Designing a minibinder against a methyltransferase domain

The starting design is a 65-residue minibinder modelled against a methyltransferase type 11 domain-containing protein. Its first strand pairs with a strand near the target's N-terminus, while the face of its sheet rests against nearby helices and loops.

Target: MNTAASHALGYPYFPYYPVVLDILRSRLAGRVLDAPCNRGWLGDMVRPATGRDVELDGIGPAGLPASANGYRRLTVHDLETPLPAAVPYDAVVCSEAIHLASNPGLLVRGFHDALRPGGTLVLTTPNAGRVRVRLRALLRGVHVDPWSAAARTEGALFPLGFAQLHQLLAHHGFHDITLHSVAETRQGRWLDHLLAWPARRYCRARLKHAQDEDSRHFWRQAGSEPSAHGNWLVVSARRPGER

Starting design: MKTYLETYENVTLEQAKKEMKKIAKKYKAKIIPLEDNYVGLVDKKGEDIAFAFWSNGLLFVFIKE

Structure prediction before any mutation:
Amino acid sequence: MNTAASHALGYPYFPYYPVVLDILRSRLAGRVLDAPCNRGWLGDMVRPATGRDVELDGIGPAGLPASANGYRRLTVHDLETPLPAAVPYDAVVCSEAIHLASNPGLLVRGFHDALRPGGTLVLTTPNAGRVRVRLRALLRGVHVDPWSAAARTEGALFPLGFAQLHQLLAHHGFHDITLHSVAETRQGRWLDHLLAWPARRYCRARLKHAQDEDSRHFWRQAGSEPSAHGNWLVVSARRPGER
Amino acid sequence: MKTYLETYENVTLEQAKKEMKKIAKKYKAKIIPLEDNYVGLVDKKGEDIAFAFWSNGLLFVFIKE
Repeated sequence: MNTAASHALGYPYFPYYPVVLDILRSRLAGRVLDAPCNRGWLGDMVRPATGRDVELDGIGPAGLPASANGYRRLTVHDLETPLPAAVPYDAVVCSEAIHLASNPGLLVRGFHDALRPGGTLVLTTPNAGRVRVRLRALLRGVHVDPWSAAARTEGALFPLGFAQLHQLLAHHGFHDITLHSVAETRQGRWLDHLLAWPARRYCRARLKHAQDEDSRHFWRQAGSEPSAHGNWLVVSARRPGER
Repeated sequence: MKTYLETYENVTLEQAKKEMKKIAKKYKAKIIPLEDNYVGLVDKKGEDIAFAFWSNGLLFVFIKE
């Protein structure tokens, strides 16, 4: 008889959890930084899901998880300030935070410098490139009512589609920037696919005329299902290896 | 509404799929296959009530109660 362990979570389930864990497993990540660690979902899951004795550090604002379960070290740190110097990490995970940063460039540069050469950054963020989000913005002129209570507590400072996230990462020296699919129980509506067709056709045309592998890699992904319809962008990127 | 994590250790993928079916019956839910090792459980209204995924001999089950 298989043993079950159960505990209440202080965090919601996101469908991208298996995707992030698979990236960490496939990269054979041994030292991982969770920035921000939020309510500690990665600490609960990374070792059992990867089957590796992952050395996991977490940072974030005051109010870190009451339990340090799964973390070697939890540190209070304001992600709006430069990351502290540390022994390089094999991977950095930044979930649900980059769109809320007032200076996302500072954060991405900090992640780049925190990684060892050849290390992997994994980001998750709500997908502002979804066709319905873009249509709402077109018709309303804004992504969100800035005076709503939700905007003041949860609103994105920088709504990001794949193209913007790719450019931000590339600008700060990342390569092998890969958009991952996230499987969900709800199917996209046929109308959403129709409305997305012009943008996807544009990306296909750009792919056809691309002159190098980086450009082809970008346009293939910019026109992809996760880019046009995914609820979250889950992106991995590599810090270049040593020469 | 709260979310609970149940963890089943030392299970094969086939054993995990059996456990997913048992959980679906318990909650009177439909299984929505997402990947070979990953399912969503939805009620008759189509609302998500659980998610289950298997990795490395472990089955994680997230339940909304």

All structures and binding effects here are computed estimates that only experiments could confirm.

Binder Thr3, Leu5, Thr7 and Glu9 form backbone hydrogen bonds with target Leu9, His7, Ala5 and Thr3, respectively. Binder Tyr38 reaches the target loop bearing Tyr13 and Pro15, binder Phe60 covers target Met45, Pro48 and Ala49, and binder Leu34 lies along target Ala183 to Thr185. Each round makes its swaps in the best design so far and is judged against it.

Problem: How does the pair L5Y and Y38F look for binding?

Solution: Very poor; predicted binding deteriorates sharply, and the design is set aside. Binder Leu5 lies against target His7 and Leu9, while binder Tyr38 hydrogen-bonds to target Tyr13 and the Pro15 backbone. The variant has no reliable placement on the target. Extra bulk at position 5 or the missing hydroxyl at 38 could be responsible, and this round cannot separate them.

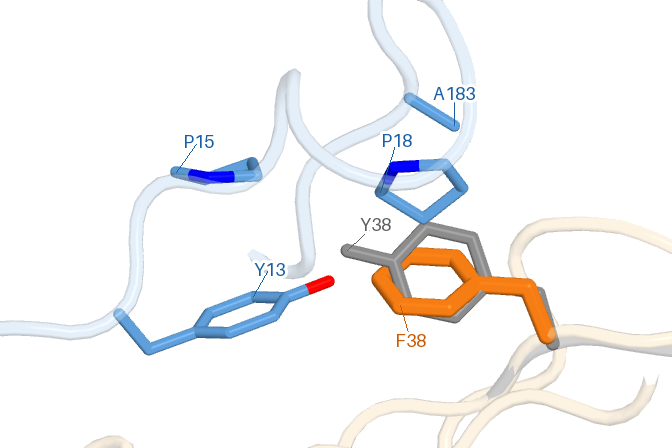
Y38F laid onto the earlier pose near target Tyr13, Pro15 and Pro18, with the old side chain gray, the new one orange and target residues blue. Only one of the repeated predictions is pictured each time, with dashes for its possible hydrogen bonds; a bond that most other predictions lack is treated as absent in the text.

Problem: What would you expect Y4K to do to binding strength, if anything?

Solution: Probably nothing; the prediction is about the same, and the starting design stays. Binder Tyr4 rests on target Ala8, whereas lysine only grazes Ser6, His7 and Ala8. The ring's contact apparently contributes little.

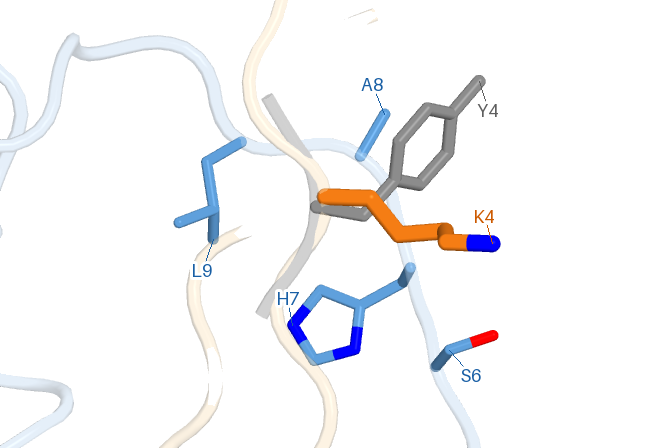
Y4K beside target Ser6, His7, Ala8 and Leu9.

Problem: If the L5M variant were made, would it lose grip on the target?

Solution: No, its predicted grip tightens, and it becomes the best design so far. Binder Met5 keeps the backbone bond to target His7 and the contact with Leu9, though it no longer leans on His7. A flexible, unbranched hydrophobic chain may fit more comfortably, but the contacts alone do not explain the gain.

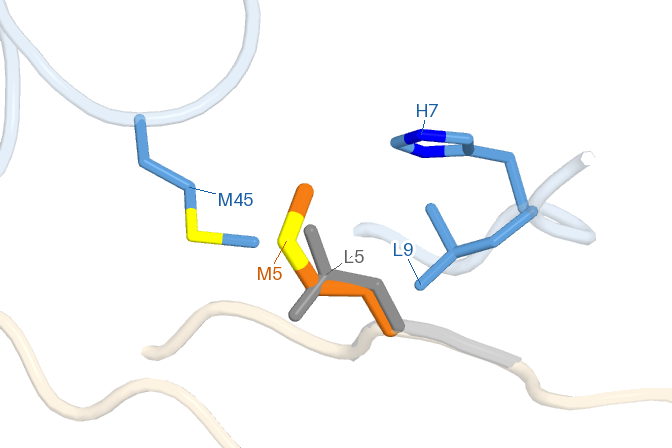
L5M near target His7, Leu9 and Met45.

Problem: Is there any binding benefit from L34Y?

Solution: None. It is a large predicted liability, so leucine stays. Binder Leu34 fits against target Ala183, Glu184 and Thr185. Tyrosine still meets the first two and hydrogen-bonds to Thr185 and its backbone, but binder Ile32 loses touch with that threonine. The larger ring may disturb a close nonpolar fit, at a cost that new hydrogen bonds do not repay.

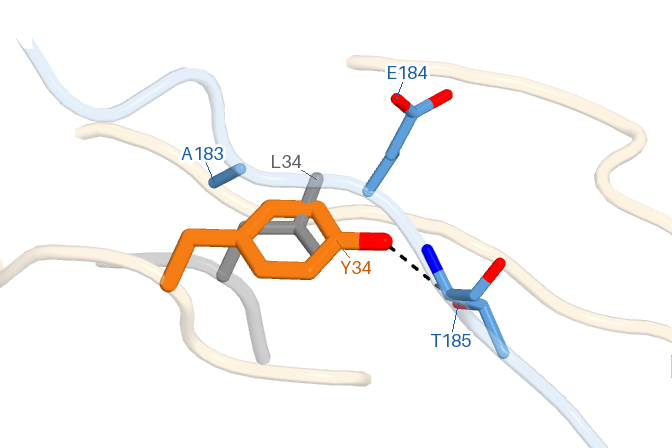
L34Y beside target Ala183, Glu184 and Thr185.

Problem: Evaluate E6Y: better binder, worse binder, or equivalent?

Solution: Better binder, by prediction, and Tyr6 joins Met5 in the best design so far. Both glutamate and tyrosine at this position in the binder's first strand lie against target Ser6. The ring may cover the paired strands more fully without bringing a charge near them.

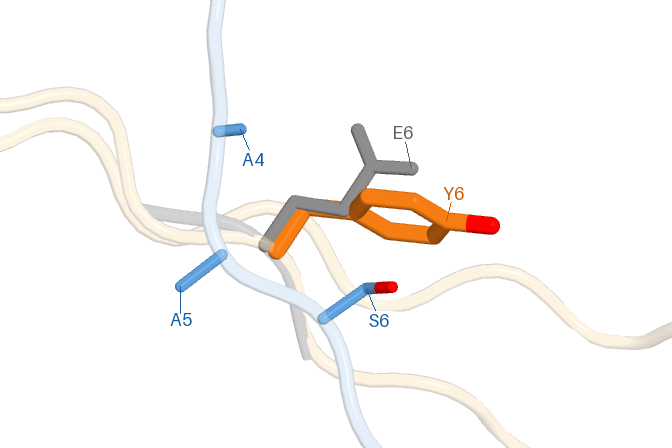
E6Y next to target Ala4, Ala5 and Ser6.

Problem: How does N10T look for binding?

Solution: Poor; computed binding falls steeply, and the swap is dropped. Binder Asn10, in the loop after the first strand, only brushes target Met1, yet with threonine the complex cannot be modelled with confidence. So faint a contact does not explain this. Asparagine may permit a turn shape that beta-branched threonine resists.

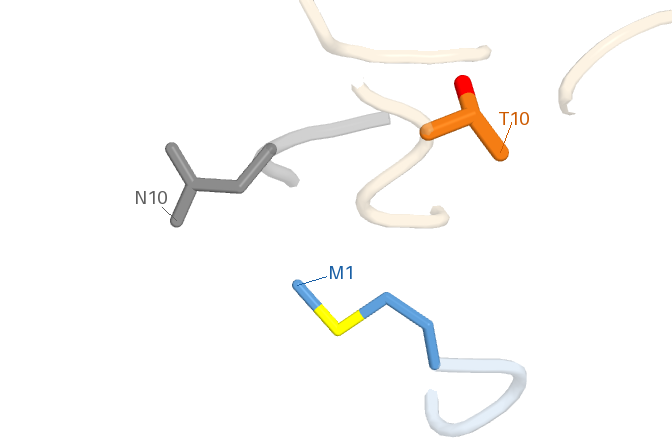
N10T laid onto the earlier pose near target Met1.

Problem: What would you expect F60W to do to the strength of binding, if anything?

Solution: Probably weaken it; the prediction is plainly worse, so phenylalanine stays. In the binder's fifth strand, Phe60 covers target Met45, Pro48 and Ala49. Tryptophan keeps the first two but loses Ala49, and a new contact between binder Glu35 and target Ala183 does not compensate. This hydrophobic helical patch seems to fit the smaller ring better.

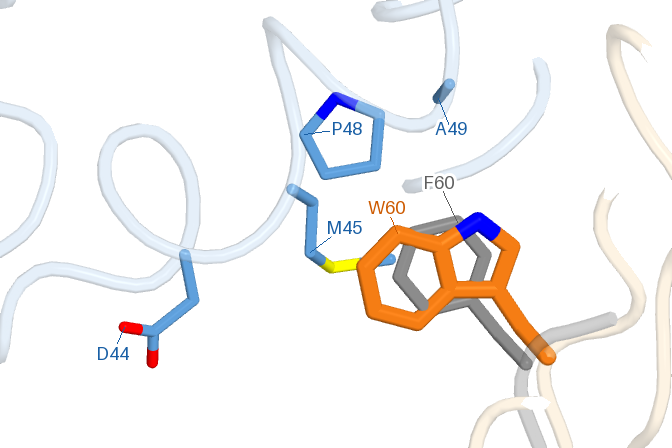
F60W against target Met45, Pro48 and Ala49.

Problem: If M5Y and D48N were made together, would the binder lose grip?

Solution: Yes, its predicted grip loosens greatly, and neither swap is kept. Binder Met5 touches target Leu9, and binder Asp48 hydrogen-bonds to target Thr185; the variant finds no dependable position. Tyrosine at 5 has now appeared in two much weaker predictions, but never alone, and removing the aspartate's charge could also matter.

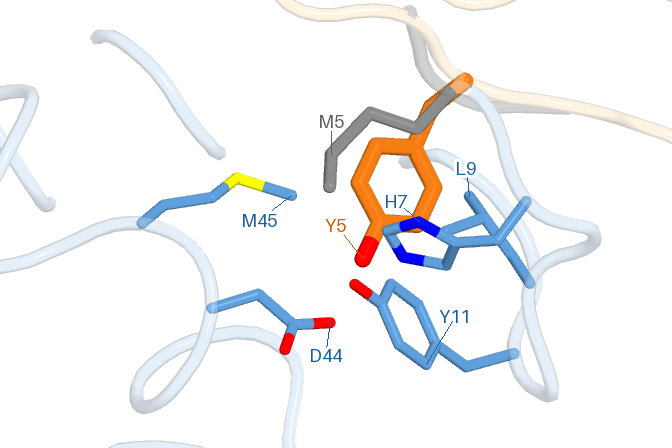
M5Y laid onto the earlier pose near target His7, Leu9 and Met45.

Problem: Any binding benefit from L58Y with F62P?

Solution: Yes, a predicted benefit, and both enter the best design so far. Binder Tyr58 rests on target Pro48 as leucine did, a natural setting for an aromatic ring. Binder Pro62 keeps the phenylalanine's contact with target Tyr13 but gives up Leu9 and Met45. Meanwhile binder Phe53 trades target Leu21 for Met45, binder Met5 regains target His7, and binder Asn56 hydrogen-bonds to the target's Pro48 backbone. The smaller residue may let the sheet settle closer, though neither swap can be credited alone.

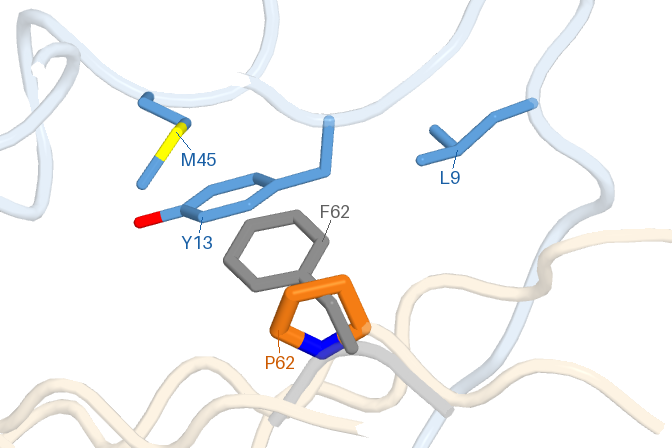
F62P near target Leu9, Tyr13 and Met45.

Problem: Evaluate M5R: better, worse, or equivalent?

Solution: A far worse binder in the prediction, so methionine stays. Binder Arg5 gains a salt bridge to target Asp44 and a contact with Tyr11, but its backbone pairs with target Ala8 instead of His7. Binder Thr3 now pairs with target Gly10, and binder Thr7 loses target Ala5. The strand has slipped out of register, perhaps because a charged group is ill suited to the nonpolar spot beside target Leu9.

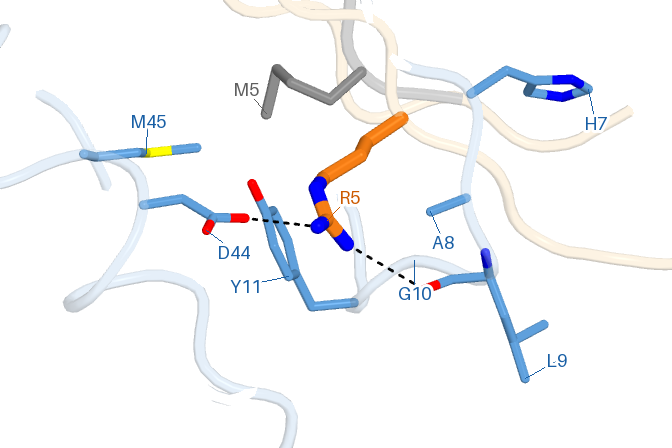
M5R among target His7, Ala8, Leu9, Tyr11 and Asp44.

Problem: How does N10R with F51Y look for binding?

Solution: Poor; modelled binding deteriorates badly, and both swaps are discarded. Binder Asn10 just skims target Asn2, while binder Phe51 nestles among target Tyr13, Pro15 and Thr185. The variant's placement is too uncertain to read contacts from. An altered turn or a hydroxyl forced into a snug site could each be the cause.

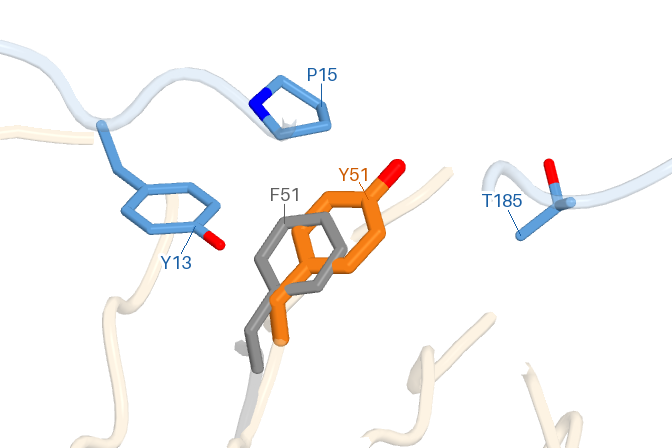
F51Y near target Tyr13, Pro15 and Thr185.

Problem: What would you expect E9Y and Y38M together to do to binding, if anything?

Solution: Probably weaken it greatly, so the best design so far stands. The backbone of binder Glu9 hydrogen-bonds to target Asn2, whereas Tyr9 makes only glancing contact with target Asn2 and Thr3. Binder Met38 still touches target Pro18 but loses the tyrosine's hydrogen bonds to Tyr13 and Pro15. Binder Asp48 and Phe51 also stop nestling against target Thr185. Both sites lose polar anchors, so either may contribute.

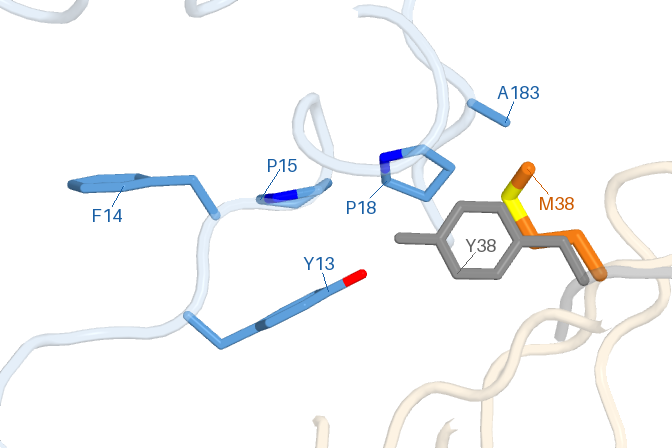
Y38M near target Tyr13, Pro15 and Pro18.

Problem: Would a variant carrying F51M and S55E lose grip on the target?

Solution: Yes, its computed grip loosens severely, and it is set aside. The swaps remove the binder ring wedged among target Tyr13, Pro15 and Thr185, and the small serine that hydrogen-bonds to target Arg25 and the Ala49 backbone. No trustworthy arrangement emerges. Glutamate might seem a good partner for arginine, but it could crowd Ala49, and methionine may fill the ring's space poorly. Their effects remain unseparated.

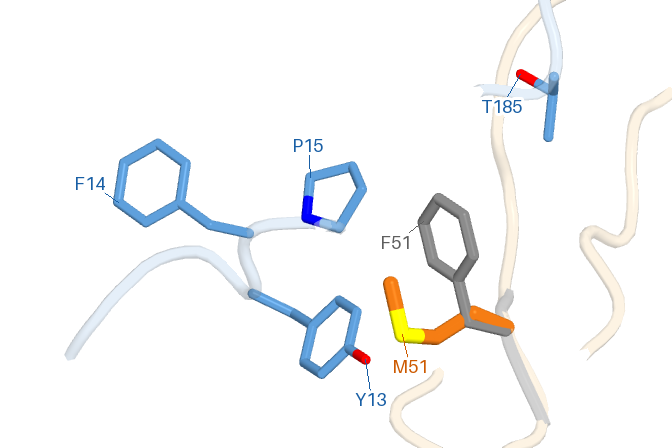
F51M laid onto the earlier pose near target Tyr13, Pro15 and Thr185.

Problem: Any binding benefit from F60K?

Solution: None; it is a major predicted liability and is not kept. Without binder Phe60 over target Met45, Pro48 and Ala49, the binder has no convincing seat. Lysine would bring a charge to a hydrophobic patch. Together with the tryptophan result, this suggests that both size and nonpolar character matter here.

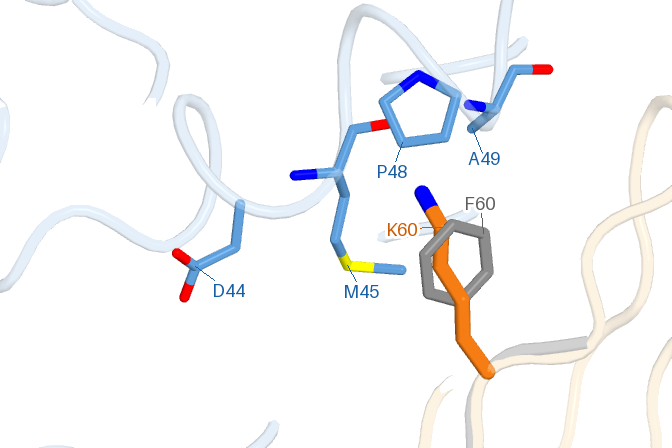
F60K laid onto the earlier pose near target Met45, Pro48 and Ala49.

Problem: Evaluate M5T: better binder, worse binder, or equivalent?

Solution: Much worse, as modelled, so methionine remains. Binder Thr5 touches target Tyr11 in place of His7 and Leu9, and the backbone bond to His7 disappears. Binder Thr3 also lets go of target Leu9. Although threonine generally suits strands, it is probably too short and polar to hold this pairing in place.

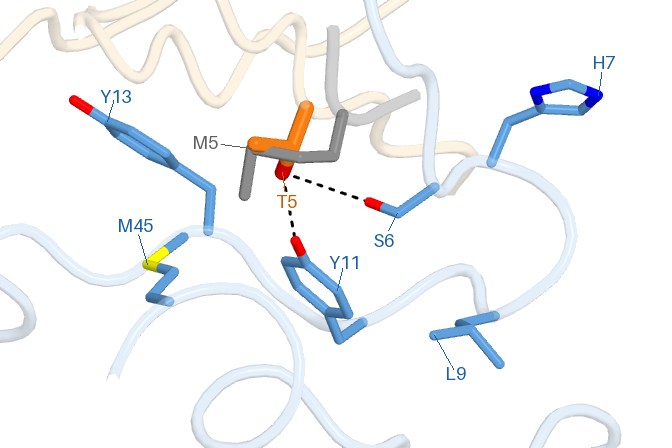
M5T near target His7, Leu9 and Tyr11.

Problem: How does Y38F on its own look for binding?

Solution: Poor; predicted binding drops sharply, and tyrosine stays. Binder Phe38 lies against target Pro15 and Pro18 but cannot hydrogen-bond to Tyr13 or the Pro15 backbone. Since only the hydroxyl is removed, those bonds appear central. This swap could by itself account for the first round's result, leaving tyrosine at position 5 unresolved.

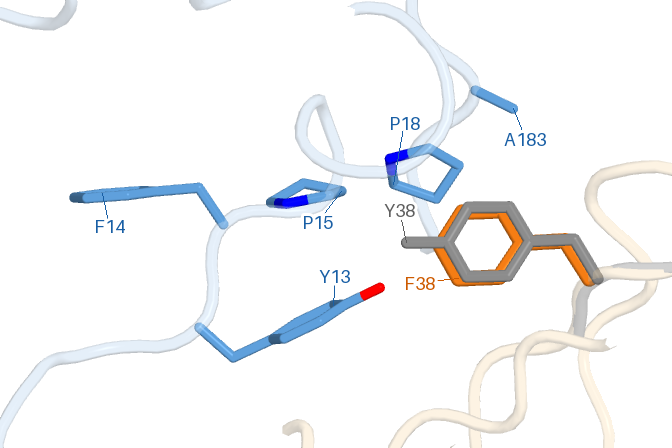
Y38F near target Tyr13, Pro15 and Pro18.

The best design overall carries L5M, E6Y, L58Y and F62P. It is predicted to bind far better than the start, with a confidently modelled interface.

Final design: MKTYMYTYENVTLEQAKKEMKKIAKKYKAKIIPLEDNYVGLVDKKGEDIAFAFWSNGYLFVPIKE

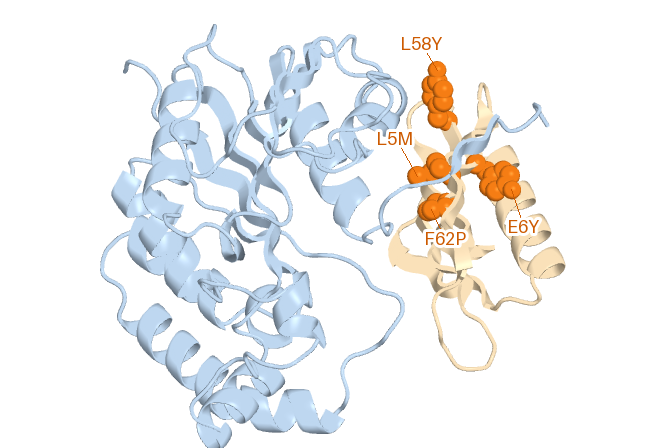
The final complex, with the target pale blue, the binder pale orange and side chains that differ from the start as orange spheres.

The predictions favor a binder whose first strand stays in register with the target's N-terminal strand. That calls for a flexible hydrophobic side chain at binder position 5, best supplied by methionine, with tyrosine at 6 and the turn's asparagine at 10; position 4 tolerates lysine. Across the sheet, they favor Tyr38 with its hydroxyl reaching target Tyr13 and Pro15, phenylalanine at 60 over the target's Met45 patch, and leucine at 34 along the target's Thr185 loop. Binder Tyr58 and Pro62 are favored as a pair, while Glu9, Asp48, Phe51 and Ser55 are prudent to keep, though none was tested alone. The predictions argue against charge at 5 or 60, a short polar residue at 5, and extra bulk at 34 or 60, even when a swap brings a new hydrogen bond or salt bridge.